Side-chain changes in a minibinder against a DinB-like protein

A tryptophan in a loop, with a group of histidines nearby, marks the site studied here on a DinB-like domain-containing protein from Chloroflexota. Every structure and every effect on binding below is computed, and none is measured.

Target sequence: MQQPRPVPELMQEMADFATAVSHALSSPETNWDWRPAPQEWNLTELCCHLRDVEREVHQLRFQNMIVEENTFISGATPDNWVAERGYRLENGRAALQAFLQLRQETLDLLTGLDDALWQRQGRHAFFGPTSMHELLNLVVDHDEAHWQQVQMLVNGGQLAGDGVPPYQTSPHGSNHHQTRKQKTQESGN

Starting binder, 64 residues: MKEYEYEVNGKKIKIPAKTMFQAFFAALMVRALIRREGLDDLTPEELSALASYFIKKYGLNILF

The predicted pose of the binder on its target:
């Protein structure tokens, strides 16, 4: 079994993701409603997802593990929330701001925890015995996958709004989540 | 069905899936499994096959 990545590195990447998404969506011309296909999310739905997962999955799991050893870590079905909670009808920028505030709360919650807490085990519905440290790595994994989705939605929405024919497009490889550590993020080129 | 590309442990893998969301969860499961089981020497093709297996076996409703 490999060790999860160092806690300070993981927490820094969580902060960097929030900054990158905030910057990527900062333009008043952000196309919140564009989607690449009917079954795919738009930016509004994505930001609502980030907000609700942060509050109801990430924070809840960490809070429960801080107070109790061997707590049950339930699986979640956040894909169902998109329709059930009416995400497409929400304000995407408000959802983004809520996510950014919640991410800071998560980082504050996790700051200064001792090593014993990071080694504390819970019972993950899929993975079985899972440490708080491993859960933190799963949060970063989740961020990385959604960063790719953010970049695709931003680029596709911009091109659709500008009327640029698709064959003229080569998405810019400048990814804000592509920090100084990810040398291959220019692959979108 | 579309093909989505994700980076898992420094390797770019291609995941056939109905949505980006489905491919995203499969990639997350593969990354977590490699980390837990120490499967660092799988090829991109083997990783892609593993992601496809997770999509078939579990769907998307139980992951996360």
């Amino acid at each position: 079994m490999q060790q999860p990545r160092p806690v300070p590195e993981l927490m820094q990447e969580m902060a960097d993701f929030a900054t990158a998404v905030s910057h990527a969506l900062s333009s008043p011309e952000t196309n919140w409603d564009w989607r690449p296909a009917p079954q795919e999310w738009n930016l509004t739905e994505l930001c609502c997802h980030l907000r609700d997962v942060e509050r109801e999955v990430h924070q809840l799991r960490f809070q429960n593990m801080i107070v109790e050893e061997n707590t049950f870590i339930s699986g979640a079905t956040p894909d169902n929330w998109v329709a059930e909670r009416g995400y497409r009808l929400e304000n995407g920028r408000a959802a983004l701001q809520a996510f950014l505030q919640l991410r800071q709360e998560t980082l504050d919650l996790l700051t200064g925890l001792d090593d014993a807490l990071w080694q504390r085990q819970g019972r993950h519905a899929f993975f079985g015995p899972t440490s708080m440290h491993e859960l933190l790595n799963l949060v970063v994994d989740h961020d990385e996958a959604h960063w790719q989705q953010v970049q695709m939605l931003v680029n596709g929405g911009q091109l659709a709004g500008d009327g640029v024919p698709p064959y003229q497009t080569s998405p810019h490889g400048s990814n804000h989540h592509q920090t100084r550590k990810q040398k291959t993020q220019e692959s979108g080129n | 069905m579309k093909e989505y590309e994700y980076e898992v442990n420094g390797k770019k893998i291609k995941i056939p899936a109905k949505t980006m969301f489905q491919a995203f969860f499969a990639a997350l499961m593969v990354r977590a499994l490699i980390r837990r089981e120490g499967l660092d020497d799988l090829t991109p093709e083997e990783l892609s096959a593993l992601a496809s297996y997770f999509i078939k076996k579990y769907g998307l409703n139980i992951l996360f």

The binder meets the target with its first strand, its first helix and its C-terminal tail, among other parts. Each design is made from, and compared with, the parent, meaning the best design so far.

What does p.Ala32Asp do in the binder's first helix?

Result: The design is a far poorer predicted binder. Ala32 rests against target Phe127, whereas with aspartate the binder cannot be placed reliably. A charge is probably hard to accommodate beside that aromatic ring.

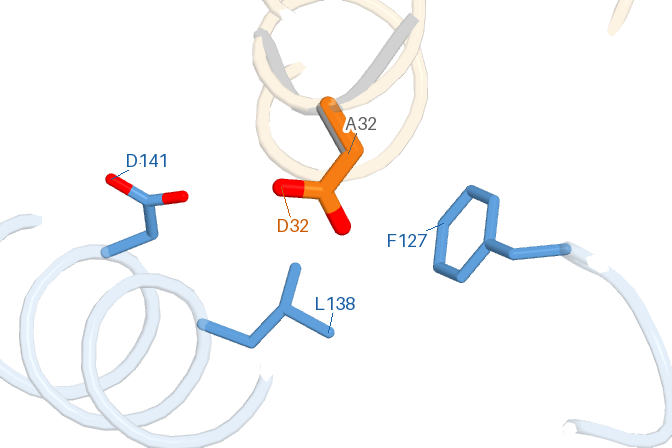
p.Ala32Asp overlaid on the parent's pose, with the old side chain gray, the new one orange, and target Phe127, Leu138 and Asp141 blue. Each close-up shows one of several predicted models, with close polar atoms joined by dashes; some don't hold up in repeat predictions, and the text doesn't count them.

How does p.Phe21Ile, earlier in that helix, fare?

Result: It ranks about level with the parent and is not kept. Phe21 lies against target Trp41 and Asp79, while isoleucine retains only Trp41. The ring seems to offer little that a smaller nonpolar group cannot.

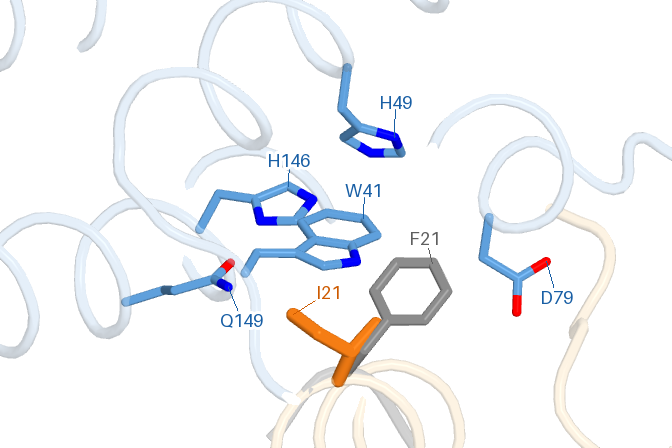
p.Phe21Ile near target Trp41, Asp79 and Gln149.

What follows from p.Ile62Glu in the tail?

Result: Binding is much less likely, by the model. Ile62 only grazes target Gly75, Ala76 and Thr77, yet glutamate leaves no dependable bound arrangement. Such light contacts do not explain so large an effect.

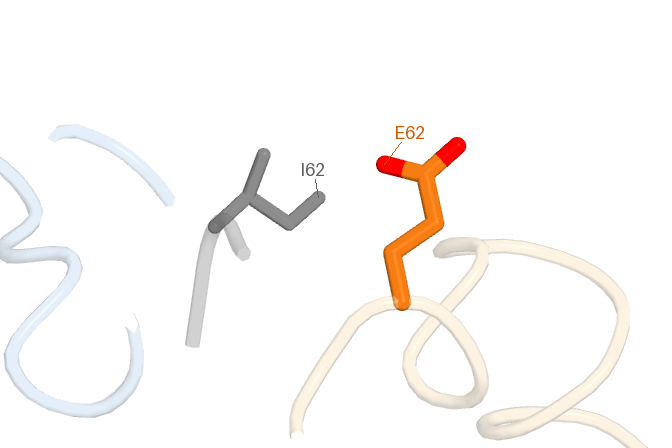
p.Ile62Glu overlaid on the parent's pose, with no target residue near enough to draw.

How does p.Phe21Asn compare with the parent?

Result: It ranks far higher and becomes the parent. Asparagine stays against target Trp41, gives up Asp79 and forms a hydrogen bond to Gln149, which binder Phe24 now also touches. Since isoleucine makes little difference here, the gain probably comes from a well-placed polar amide more than from removing the ring.

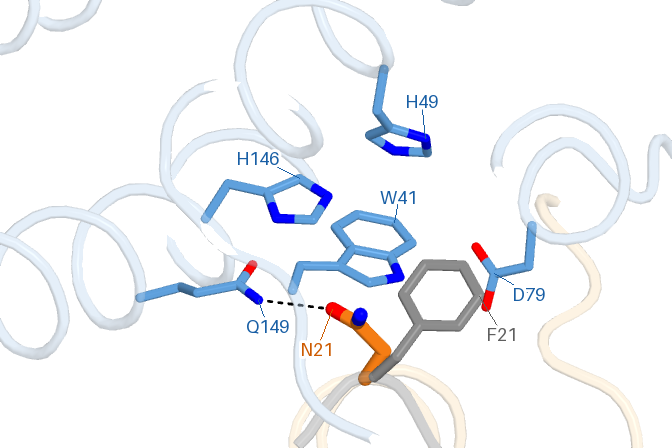
p.Phe21Asn with target Trp41, Asp79 and Gln149.

What is the effect of p.Glu5Lys + p.Ile34Thr?

Result: Predicted binding is essentially unchanged, and the parent stays. In the first strand, Glu5 touches target His172, while lysine just brushes Asn189. In the helix, threonine loses the faint contact of Ile34 with target Gln2. Both side chains appear peripheral.

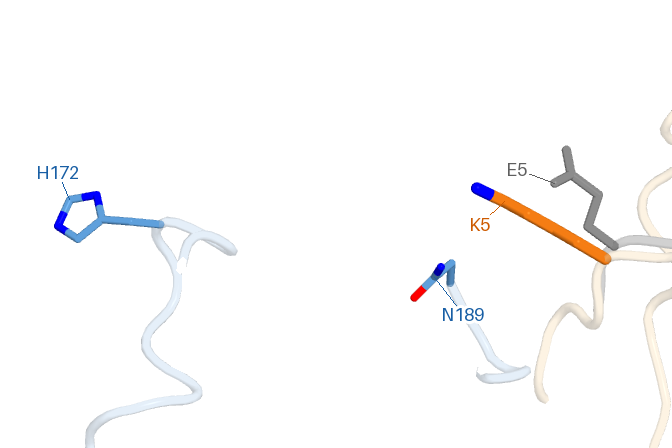
p.Glu5Lys with target His172 and Asn189.

Where does p.Glu3Trp + p.Leu63Val rank?

Result: It ranks lower. Binder position 3 has no lasting target contact with either residue. In the tail, valine keeps the backbone hydrogen bond to target Ala76 and the contact with Pro78, but lacks leucine's reach to Val53 and Val57. That lost hydrophobic contact is a plausible cause, though the changes are not separated.

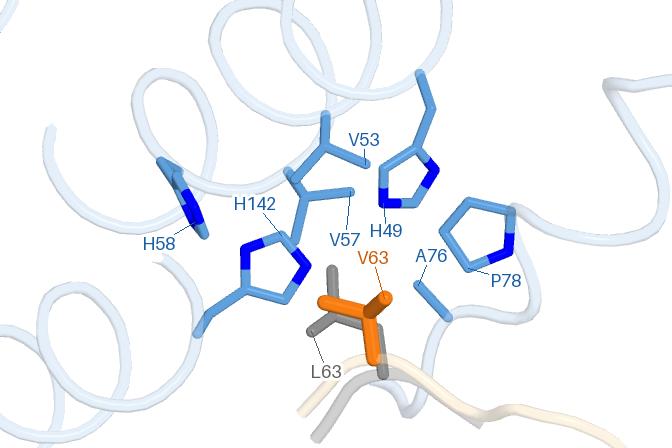
p.Leu63Val among target Val53, Val57, Ala76 and Pro78.

What happens with p.Phe64Asp at the binder's C-terminus?

Result: The change is predicted to impair binding. Phe64 leans on target Phe126 and hydrogen-bonds through its backbone to target Arg61. Aspartate instead forms a salt bridge with that arginine and a backbone hydrogen bond with target Ala76, while binder Phe54 picks up Phe126. The new contacts apparently do not make up for the terminal ring.

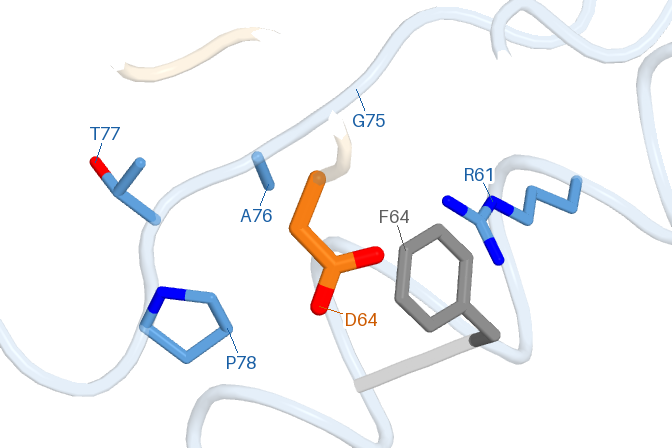
p.Phe64Asp near target Arg61 and Ala76, with the parent overlaid on the new pose.

Does p.Met29Ser, midway along the first helix, matter?

Result: It gives a poorer predicted binder. Methionine reaches target Phe127, whereas serine makes no consistent contact, and binder Phe24 also loses target Gln149. A short polar group seems ill suited to covering this aromatic surface.

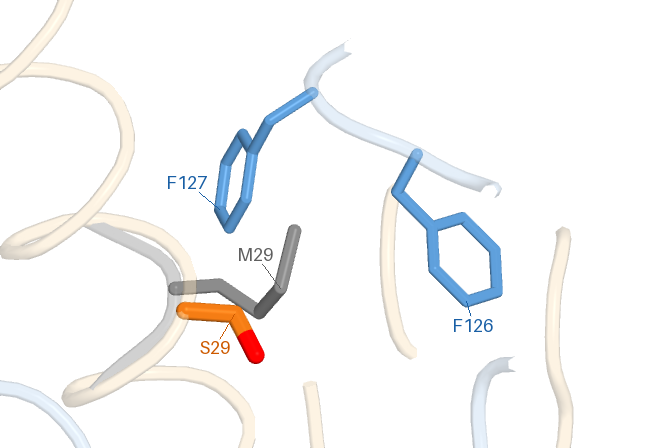
p.Met29Ser beside target Phe126 and Phe127.

What comes of p.Arg31Met + p.Ala32Leu?

Result: The design ranks far lower. Methionine touches target Asp141 but cannot replace arginine's salt bridges to Asp141 and Glu144. Leucine, like alanine, meets target Phe127. Elsewhere, binder Arg36 gains a hydrogen bond to target Thr130, and binder Phe24 loses target Gln149. The missing charge, the added bulk or both may be responsible.

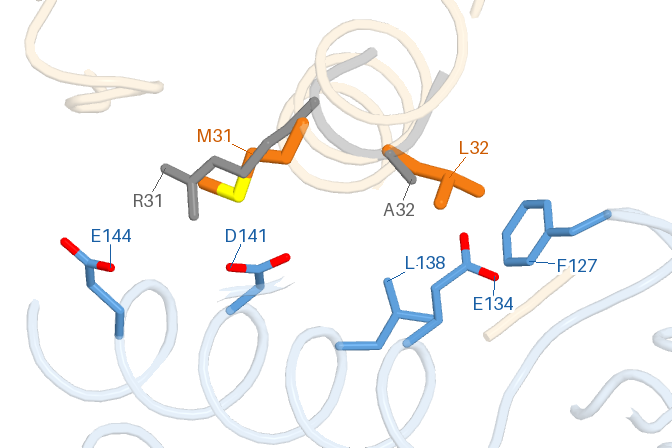
p.Arg31Met + p.Ala32Leu with target Phe127, Asp141 and Glu144.

How does p.Glu5Met + p.Asn21His perform?

Result: By the model, it is much less likely to bind. Met5 only skims target Pro171 and His172, where glutamate rests on His172. Histidine keeps target Trp41 and adds His146, but hydrogen-bonds to Asp79 instead of Gln149. Of the residues tried at position 21, only asparagine bonds to Gln149, which suggests that this partner matters, although Met5 may share the blame.

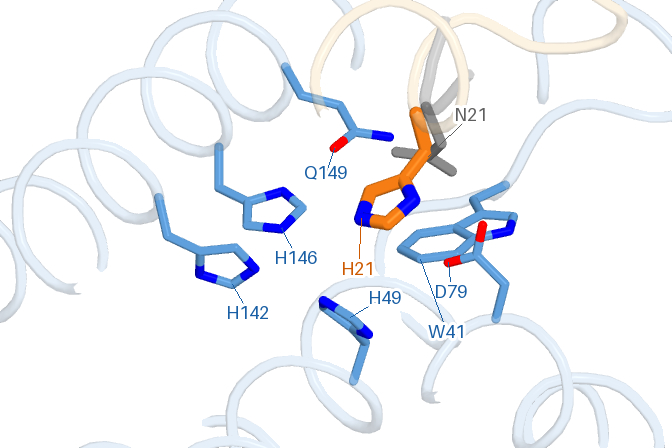
p.Asn21His among target Trp41, Asp79, His146 and Gln149.

What does p.Leu63Asp do to the tail?

Result: It is predicted to weaken binding. Aspartate touches target Gly75 and hydrogen-bonds to the Ala76 backbone, and binder Asn61 gains target Thr77. However, leucine's contacts with target Val53, Val57 and Pro78 disappear. Together with the valine design, this suggests a patch that favors a longer nonpolar side chain.

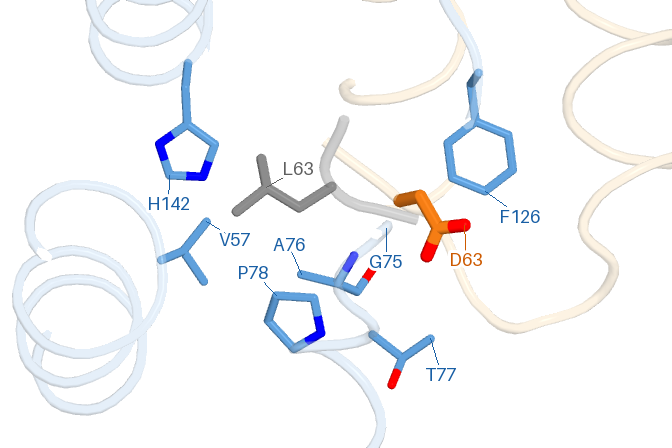
p.Leu63Asp near target Val57, Gly75, Ala76 and Pro78.

What about p.Asn61Tyr, in the same loop?

Result: This is a better predicted binder and the new parent. Asparagine only brushes the target from Ala76 to Asp79. Tyrosine settles against target Trp41, His49, Pro78, Asp79 and His146, with hydrogen bonds to His49, His142 and His146. A ring tipped with a hydroxyl suits a pocket both aromatic and polar, and probably outweighs binder Phe24 losing target Gln149.

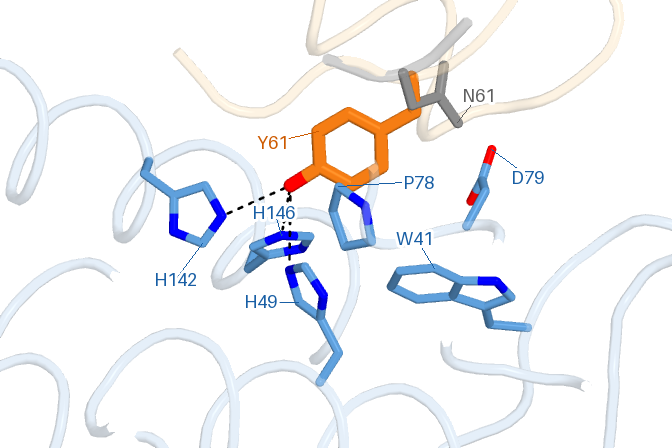
p.Asn61Tyr with target Trp41, His49, His142 and His146.

How does p.Phe64Pro compare?

Result: It ranks far below the parent. Here Phe64 contacts target Phe126, Phe127 and Leu138, and its backbone hydrogen-bonds to target Arg61 and His124. Proline retains only Phe127 and Arg61. Its small, constrained ring likely covers less of the hydrophobic patch and may restrict the backbone.

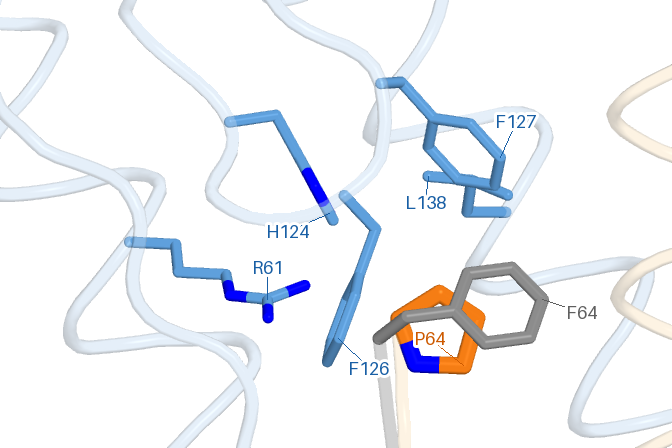
p.Phe64Pro beside target Arg61, His124, Phe126, Phe127 and Leu138.

What is the outcome of p.Tyr6Phe + p.Phe24Ile?

Result: The pair is predicted to improve binding and is carried forward. In the strand, Phe6 keeps tyrosine's contacts with target Ala145 and Gln148. In the helix, Ile24 keeps target Ala145 and trades Gln148 for His146 and Gln149. Target Gln148 gains a hydrogen bond with the backbone of binder Glu5 and a contact with binder Met20, and binder Leu28 reaches target His142. Binder Met20 and Phe64 lose target Met152 and Leu138, respectively. The smaller side chains may let strand and helix seat more closely, but neither change can be credited alone.

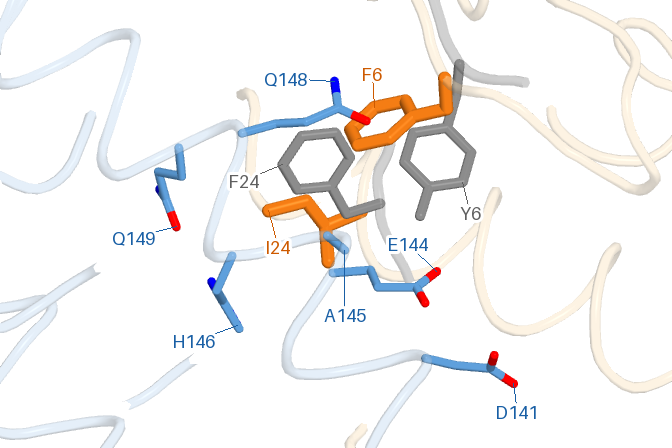
p.Tyr6Phe + p.Phe24Ile with target Ala145, His146, Gln148 and Gln149.

What does p.Arg31Lys do?

Result: The ranking hardly moves, so the parent is retained. Arginine forms salt bridges with target Asp141 and Glu144, and lysine only with Glu144. Positive charge may matter more here than the exact side chain.

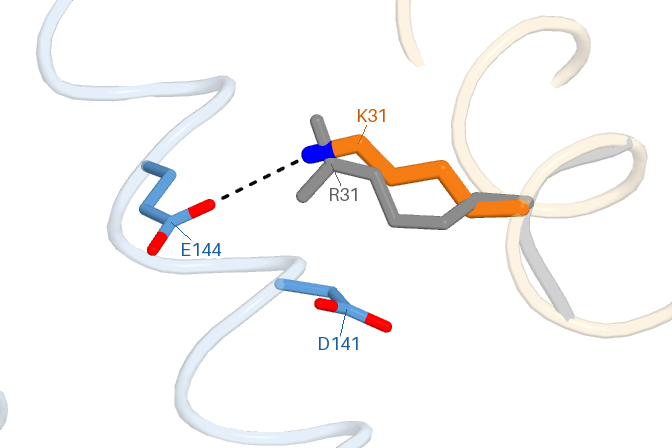
p.Arg31Lys facing target Asp141 and Glu144.

The best design overall carries p.Tyr6Phe + p.Phe21Asn + p.Phe24Ile + p.Asn61Tyr. It ranks far above the start, and its interface is predicted with confidence.

Final sequence: MKEYEFEVNGKKIKIPAKTMNQAIFAALMVRALIRREGLDDLTPEELSALASYFIKKYGLYILF

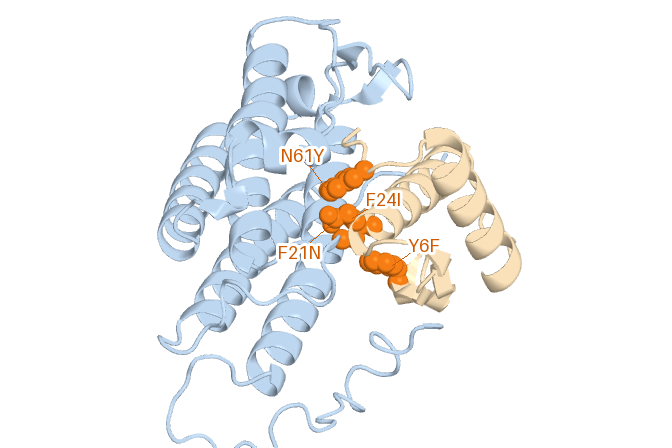
The final complex, with the target pale blue, the binder pale orange and the side chains that differ from the start as orange spheres.

Around target Trp41, the predictions favor side chains that combine close contact with hydrogen bonding: asparagine at binder position 21 for target Gln149, and tyrosine at 61 for the target's histidines. They favor nonpolar cover elsewhere, with binder Leu63 on target Val53 and Val57, and binder Met29, Ala32 and Phe64 around target Phe127. Binder Phe6 and Ile24, taken together, suit the target helix at Ala145. The target's acidic Glu134, Asp141 and Glu144 are met by binder Arg31, Arg35 and Arg36, with lysine tolerated at 31.

The predictions argue against acidic residues at binder positions 32 and 62 to 64, serine at 29 and proline at 64. Histidine at 21, methionine at 31, leucine at 32 and valine at 63 are also suspect, though each is seen only alongside another change.